User: The target is a DUF2180 family protein with this sequence: MKMKCYICKEQGKDTDAVAICIVCGMGVCMEHLVREEVPLWKGDYPFPARKMKKTVPRILCVICHEAYQEE

The starting antibody Fv is: VH: QVQLQQSGPRLVRPSQTLSLTCAISGDSTGTTVIKQSWIRQSPSRGLEWLGRTTLLYGQRNDYAVSVKSRITVNPDTSRNQFTLQLNSVTPEDTALYYCAREDFLAKNGKKTRKFYWGQGTLVTVSS VL: QSALTQPASVSGSPGQSITISCTGTSSDVGRHNRVNWYQQHPDKAPKVLLYEVSKHASGVSSRFSGSKSGNTASLTISGLQAEDQADYHCSSLARDRTWVFGGGTKLTVL

Structure prediction before any mutation:
Amino acid sequence: MKMKCYICKEQGKDTDAVAICIVCGMGVCMEHLVREEVPLWKGDYPFPARKMKKTVPRILCVICHEAYQEE
Amino acid sequence: QVQLQQSGPRLVRPSQTLSLTCAISGDSTGTTVIKQSWIRQSPSRGLEWLGRTTLLYGQRNDYAVSVKSRITVNPDTSRNQFTLQLNSVTPEDTALYYCAREDFLAKNGKKTRKFYWGQGTLVTVSS
Amino acid sequence: QSALTQPASVSGSPGQSITISCTGTSSDVGRHNRVNWYQQHPDKAPKVLLYEVSKHASGVSSRFSGSKSGNTASLTISGLQAEDQADYHCSSLARDRTWVFGGGTKLTVL
Repeated sequence: MKMKCYICKEQGKDTDAVAICIVCGMGVCMEHLVREEVPLWKGDYPFPARKMKKTVPRILCVICHEAYQEE
Repeated sequence: QVQLQQSGPRLVRPSQTLSLTCAISGDSTGTTVIKQSWIRQSPSRGLEWLGRTTLLYGQRNDYAVSVKSRITVNPDTSRNQFTLQLNSVTPEDTALYYCAREDFLAKNGKKTRKFYWGQGTLVTVSS
Repeated sequence: QSALTQPASVSGSPGQSITISCTGTSSDVGRHNRVNWYQQHPDKAPKVLLYEVSKHASGVSSRFSGSKSGNTASLTISGLQAEDQADYHCSSLARDRTWVFGGGTKLTVL
């Protein structure tokens, strides 16, 4: 049993998910995800956080990304 | 293609409720997020955004502070339309009212937006 | 008082480039990359030219370009043509999820 893209399902299509949105937890296909490379931050209280050189991927569905961009 | 057709009264008395309807026709297959807005225009204030409904699994309404206490924007998907209600109008609400729709599409890794505007309805608020 | 400041008018000759500014605050233009530009001919509804600062709406000529620096967005029209004579408006998403408009700019093509 394979997880399905919830956005494709709403559009009447049956498409396998390749990732899970970190915001809504729903499965999304390649067509409906957003992948971002975000920096890691390191800090020890009470010192300011420092930006690390390493980045990590972040996956959101296009709908949650759209909502996030408006906050 | 989507088309918007506005309807509603052109004259409203002070203290009454202004109600406008925006009828939606055409095909928007593949649209991921729909936003439905009302904007008005007057010579003295220019363009003024009034409010918007964003259609997701739930709906979210956002309203301009200046009208938030008096405004309702509602979808009516069963009739392919959306509406504006503005309560307790005064002559300062006299304006050319537009409905507008923004469709967000995500397909083949590409994100696009499509924009549609109604023809405008001039509403006069006077005794 | 419009929330975004635009010049009341600008003018240019055919073939020239002109730029229209749209200045807001850190709570709108400076906060988001959600600035739209609209063209409005007399007695017509506004038409979206650019969205998300610089992206072209469908069918919009590459002569129209947009940019943003700090709290100011700019619309540039290159190769000015007679049909570009119109009112131009900007709008921006604001911090409270509302949208605010500029006062509009009348472009005259000489």

Where does it sit on the target?

Model: The site centres on a helical stretch carrying target V62, I63, E66 and E70. Basic residues from both antibody chains surround the two glutamates, heavy-chain CDR-H2 lies against target Y6 and E10, and CDR-H3 reaches the loop around target E31. Numbering is sequential along each chain. All structures and binding outcomes here are computational estimates, and none has been measured.

User: What does heavy-chain Y57→F do?

Model: This CDR-H2 tyrosine rests against target Y6 and E10 and hydrogen-bonds to E10. The substitution is predicted to be tolerated, without a gain, so the start remains the current lead. Phenylalanine keeps that packing and adds target I63, perhaps offsetting the lost bond.

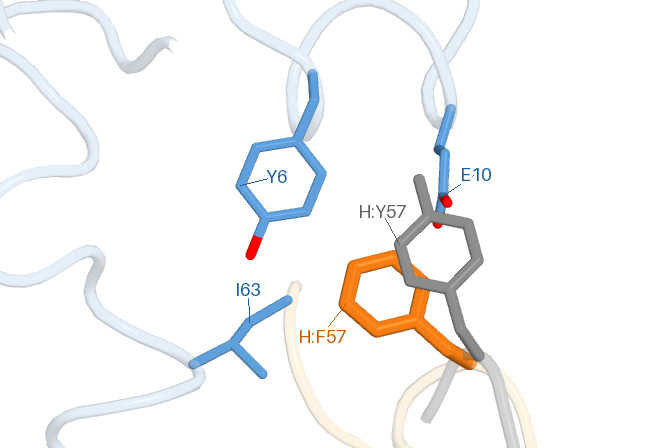
Heavy-chain Y57→F, with the old side chain gray, the new one orange, and target Y6, E10 and I63 blue. Throughout, dashed lines are the polar contacts of just the one model drawn; some don't hold up in repeat predictions, and the text doesn't count them.

User: And heavy-chain K107→R?

Model: This CDR-H3 lysine only grazes target E31. Predicted binding is about unchanged, and lysine stays. Arginine sits near the like charge of target K13, with no evident favorable partner.

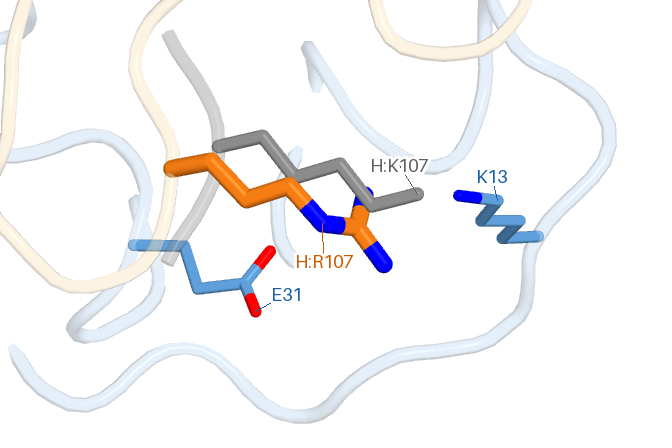
Heavy-chain K107→R with target K13 and E31.

User: What about heavy-chain Y57→F together with G109→M?

Model: The tyrosine contacts target Y6 and E10, while the CDR-H3 glycine bonds through its backbone to target E31. The pair is predicted to improve binding and becomes the current lead. Phenylalanine now meets target Y6 and C24, and methionine lies against target M30. Since Y57→F alone is neutral, the methionine's nonpolar contact is the likelier cause, though the two may cooperate.

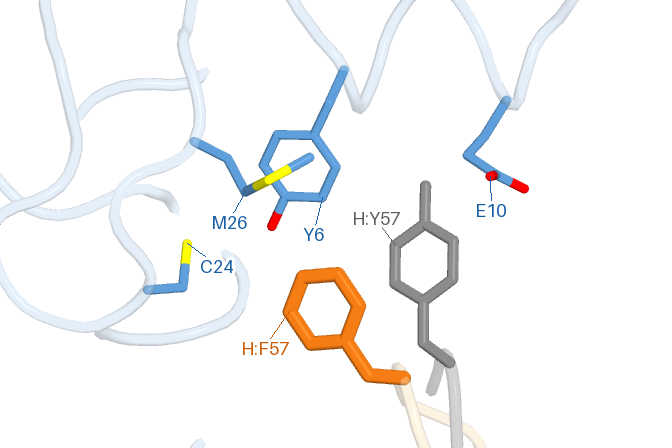
Heavy-chain Y57→F with target Y6, E10, C24 and M26.

User: How does light-chain R34→Y fare?

Model: This CDR-L1 arginine forms salt bridges with target E66 and E70. The variant is predicted to bind far worse and is dropped. It has no reliable modelled pose, but losing a positive charge beside two carboxylates is a plausible cause.

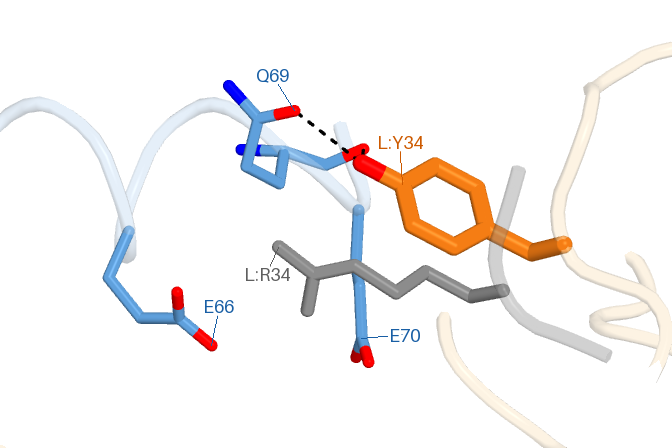
Light-chain R34→Y with target E66, Q69 and E70.

User: What happens with heavy-chain N108→T?

Model: In the current lead, this CDR-H3 asparagine just brushes target E31. Threonine is predicted to be very damaging, and the complex cannot be placed with confidence. So slight a contact does not explain this; a branched side chain may disturb the loop's shape.

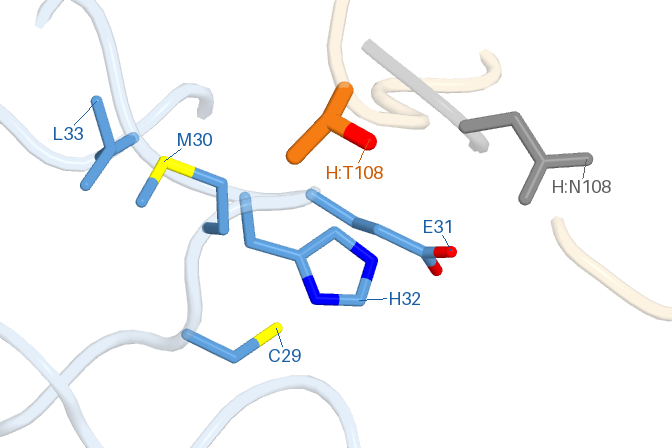
Heavy-chain N108→T laid onto the earlier design's pose, with target C29 through L33.

User: And heavy-chain V33→I?

Model: This CDR-H1 valine sits against target I63. The variant is superior by the score and becomes the current lead. Isoleucine keeps that contact and reaches target E66, suggesting that its extra carbon fills spare room. Elsewhere, heavy-chain M109 gains packing and a backbone hydrogen bond with target E31, although heavy-chain A106 leaves target V62.

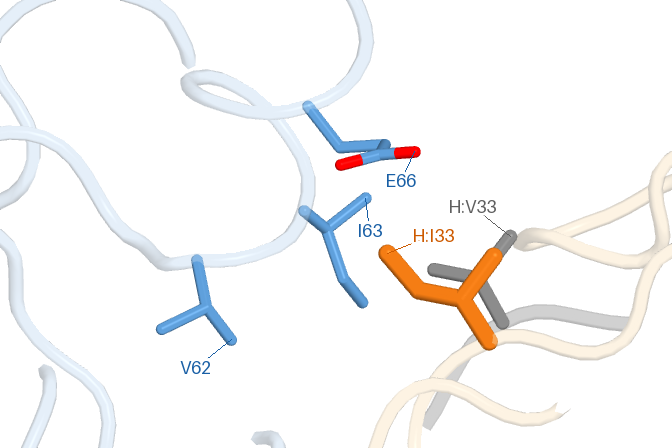
Heavy-chain V33→I with target V62, I63 and E66.

User: What if heavy-chain M109→G restores the glycine?

Model: The methionine touches target M30 and E31, and its backbone bonds to E31. Reverting is predicted to impair binding, so methionine stays. Glycine instead makes a backbone-to-backbone hydrogen bond with target R35, and neighboring contacts rearrange. In this design, the side chain seems to help seat the loop.

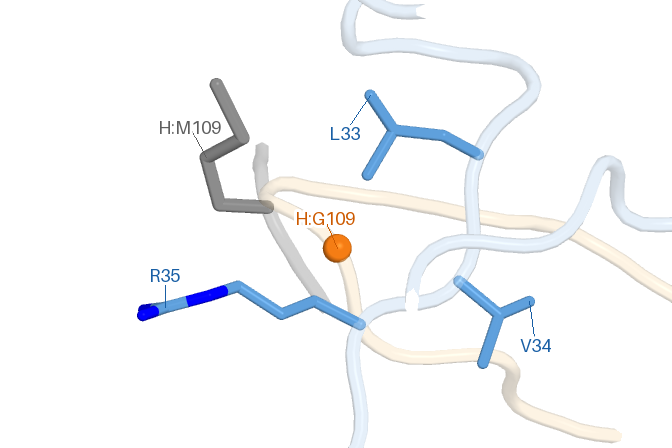
Heavy-chain M109→G, the old binder laid onto the new pose, with target L33, V34 and R35.

User: What about light-chain R34→N?

Model: The arginine pairs with target E66 and E70. This variant is inferior by the score and is set aside. Asparagine only skims target Q69, and light-chain H32 loses its contacts with target E70 and E71. With tyrosine also unfavorable, the position appears to need arginine's charge and reach.

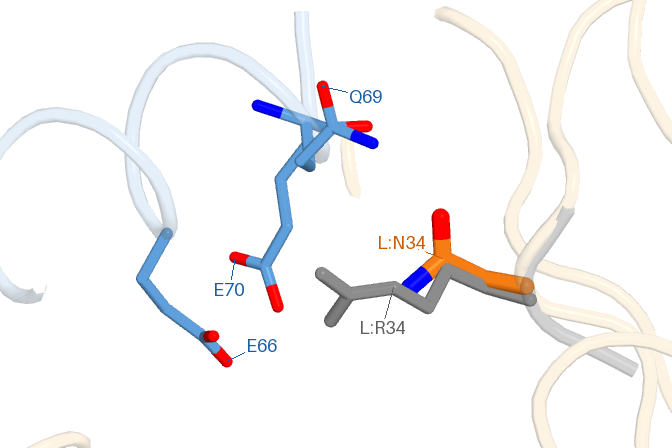
Light-chain R34→N with target E66, Q69 and E70.

User: What does heavy-chain K107→E do?

Model: The lysine has only marginal contact with target E31. Reversing its charge is predicted to be tolerated, and the current lead stands. Glutamate is just as peripheral to target E31, so charge probably matters little here.

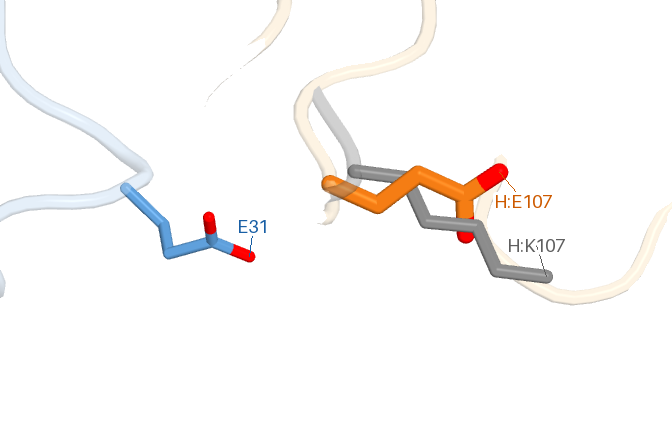
Heavy-chain K107→E with target E31.

User: And heavy-chain K107→H?

Model: Again the lysine starts at the fringe of target E31. The variant is level by the score and is not adopted. Histidine stays at that fringe, while light-chain R97 loses a salt bridge to target E71 at no apparent net cost. The position seems to contribute little.

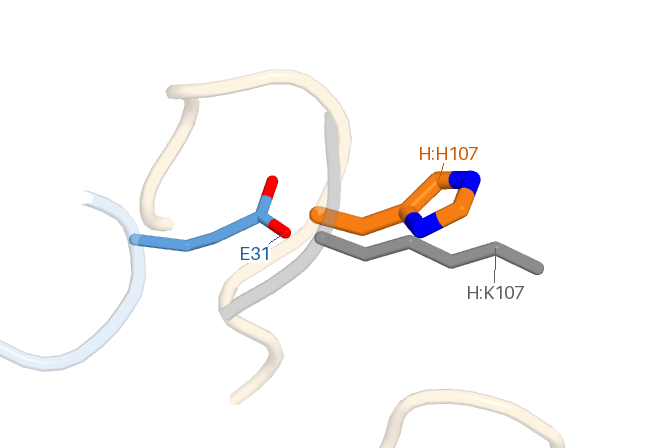
Heavy-chain K107→H with target E31.

User: How about heavy-chain T32→N with M109→N?

Model: The CDR-H1 threonine rests on target I63, and the methionine on target M30 and E31. Together the substitutions are predicted to impair binding severely. Heavy-chain N32 still meets target I63, but heavy-chain N109 hardly reaches target E31, and heavy-chain F104 shifts from target V62 to E66. Lost nonpolar packing may be responsible, but neither substitution can be blamed alone.

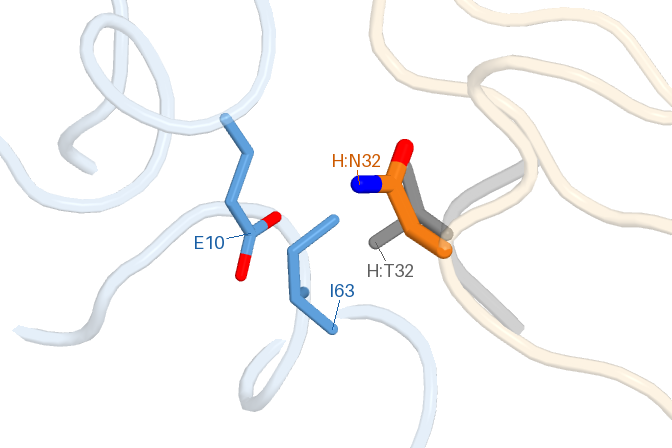
Heavy-chain T32→N, the old binder laid onto the new pose, with target E10 and I63.

User: What happens with heavy-chain R113→K?

Model: This CDR-H3 arginine forms a salt bridge with target E66. The lysine variant is predicted to bind far worse. Although still positive, it scarcely contacts that glutamate, and other loop contacts shift. The bridge probably depends on arginine's longer reach and broad guanidinium group.

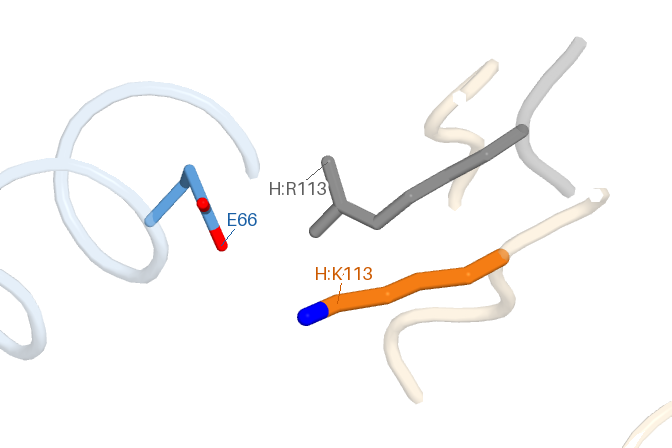
Heavy-chain R113→K with target E66.

User: And heavy-chain K35→V with F57→H?

Model: The CDR-H1 lysine bridges target E66 and E70, and the phenylalanine lies against target Y6, E10 and I63. The pair is predicted to be highly damaging, and no dependable pose emerges. It removes a charge from the acidic patch and makes a packing ring more polar; either or both could be the cause.

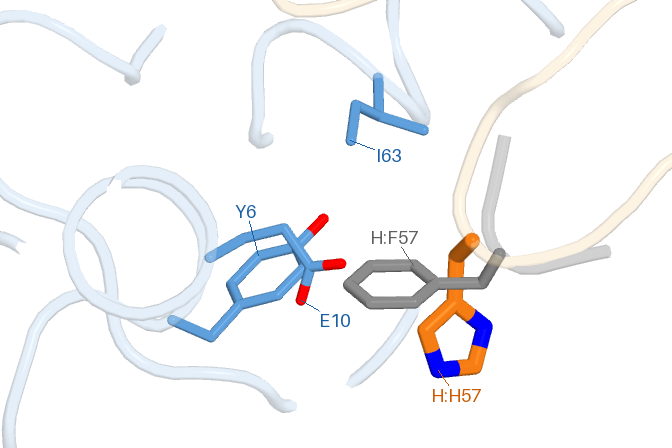
Heavy-chain F57→H laid onto the earlier design's pose, with target Y6, E10 and I63.

User: What does heavy-chain I33→K do?

Model: The isoleucine nestles against target I63 and E66. Lysine is far inferior by the score, leaving the current lead in place. Its pose is too uncertain to read, but burying a charge at a packing position is probably costly, even near a glutamate.

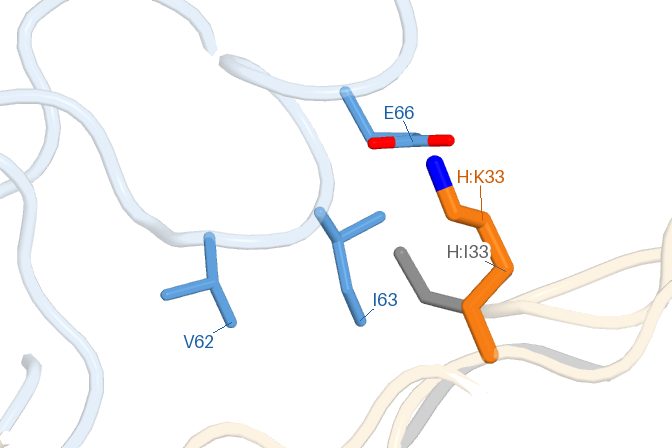
Heavy-chain I33→K laid onto the earlier design's pose, with target V62, I63 and E66.

User: What about heavy-chain I33→L with light-chain R31→Y?

Model: The isoleucine contacts target I63 and E66, and the CDR-L1 arginine hydrogen-bonds to the backbone of target E71. The pair is predicted to be tolerated but is not carried forward. Leucine retains only target E66, and tyrosine merely grazes target E71. New packing, including heavy-chain A106 on target V62, may compensate, though the separate effects are unknown.

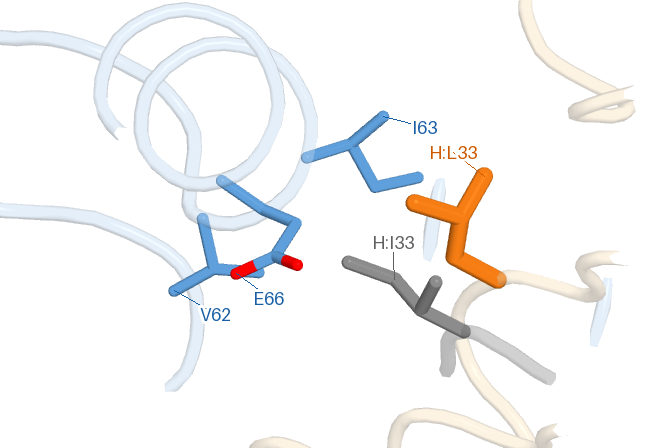
Heavy-chain I33→L with target V62, I63 and E66.

User: How does heavy-chain F104→I fare?

Model: This CDR-H3 phenylalanine leans on target V62. The substitution is predicted to be advantageous and joins the current lead. Isoleucine itself only brushes target V62 and E66, so its own contacts do not explain the gain. The smaller side chain may let its neighbors settle: heavy-chain T32, F57 and A106 gain packing on target V62, I7 and H32, respectively. Heavy-chain E102 also no longer sits near the like charge of target E66, although the loop loses backbone bonds to target E31.

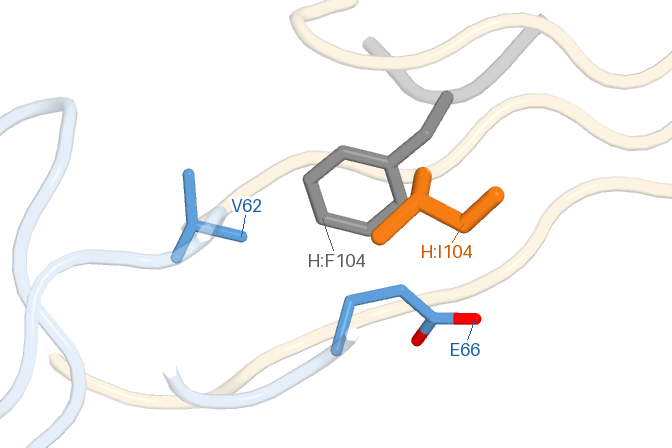
Heavy-chain F104→I with target V62 and E66.

User: What does heavy-chain M109→G do in this background?

Model: The methionine now lies against target M30, L33 and R35, with a backbone-to-backbone bond to R35. Predicted binding is about the same with glycine, and the current lead keeps methionine. The backbone bond survives, which may be why the side chain matters less here than when its removal came with a change of backbone partner.

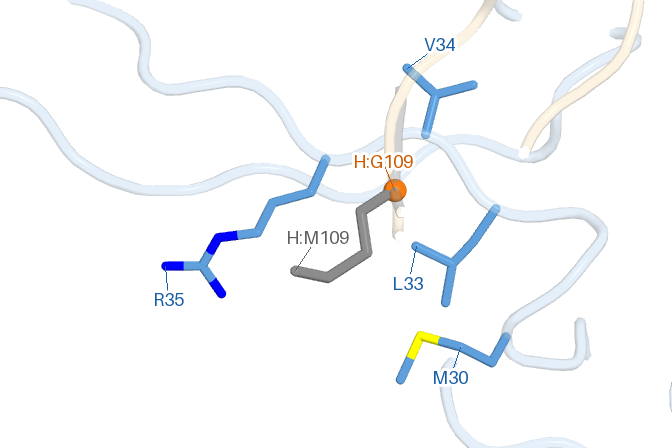
Heavy-chain M109→G with target M30, L33, V34 and R35.

User: And heavy-chain R113→L?

Model: The arginine bridges target E66 and hydrogen-bonds to target Q69. Leucine is predicted to impair binding and is not kept. It makes no consistent target contact, and heavy-chain K111 loses its packing on target V62 and its bond to target H65. As with lysine, losing the salt bridge is the likely cause.

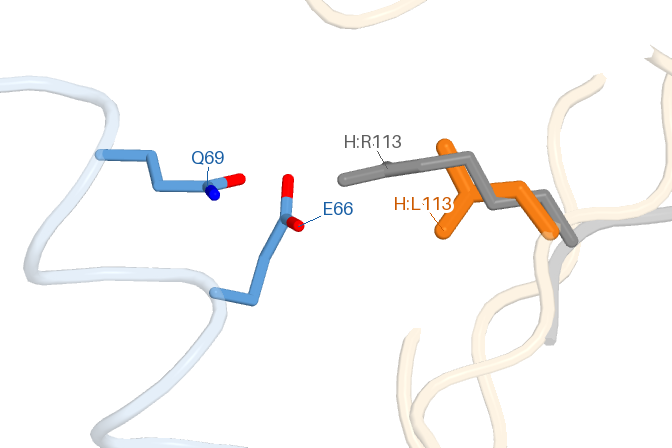
Heavy-chain R113→L with target E66 and Q69.

User: Which design ranks highest overall?

Model: It carries heavy-chain V33→I, Y57→F, F104→I and G109→M, with the light chain unchanged. It is predicted to bind far better than the start, with moderate confidence in the modelled interface. Its sequence is: VH: QVQLQQSGPRLVRPSQTLSLTCAISGDSTGTTIIKQSWIRQSPSRGLEWLGRTTLLFGQRNDYAVSVKSRITVNPDTSRNQFTLQLNSVTPEDTALYYCAREDILAKNMKKTRKFYWGQGTLVTVSS VL: QSALTQPASVSGSPGQSITISCTGTSSDVGRHNRVNWYQQHPDKAPKVLLYEVSKHASGVSSRFSGSKSGNTASLTISGLQAEDQADYHCSSLARDRTWVFGGGTKLTVL

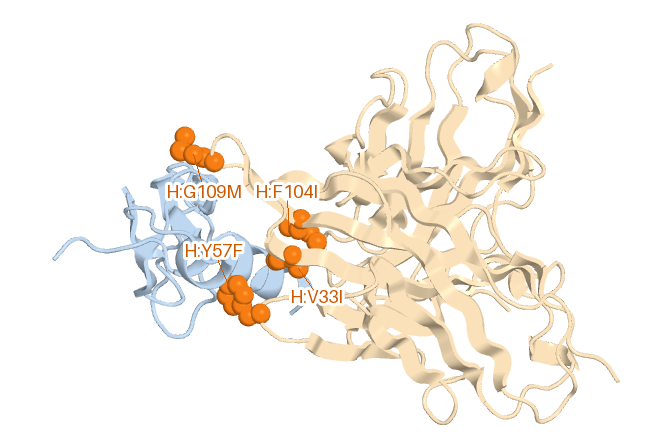
The final complex, target pale blue and binder pale orange, with side chains that differ from the start as orange spheres.

User: What does this target want from a binder?

Model: The predictions favor positive charges around target E66 and E70, supplied by heavy-chain K35, R52, K111 and R113 and light-chain R34 and R97. The evidence is clearest for arginine at heavy-chain 113 and light-chain 34; the others are not varied alone.

Around target V62 and I63, they favor well-fitted nonpolar side chains: isoleucine over valine at heavy-chain 33, and over phenylalanine at heavy-chain 104. Phenylalanine or tyrosine suits heavy-chain 57 beside target Y6. Methionine at heavy-chain 109 helps or is neutral, apparently depending on how the loop sits, while heavy-chain 107 accepts either charge.

They disfavor replacing either key arginine, even with lysine at heavy-chain 113, putting lysine at heavy-chain 33, or exchanging heavy-chain N108 for threonine, however slight its contact looks.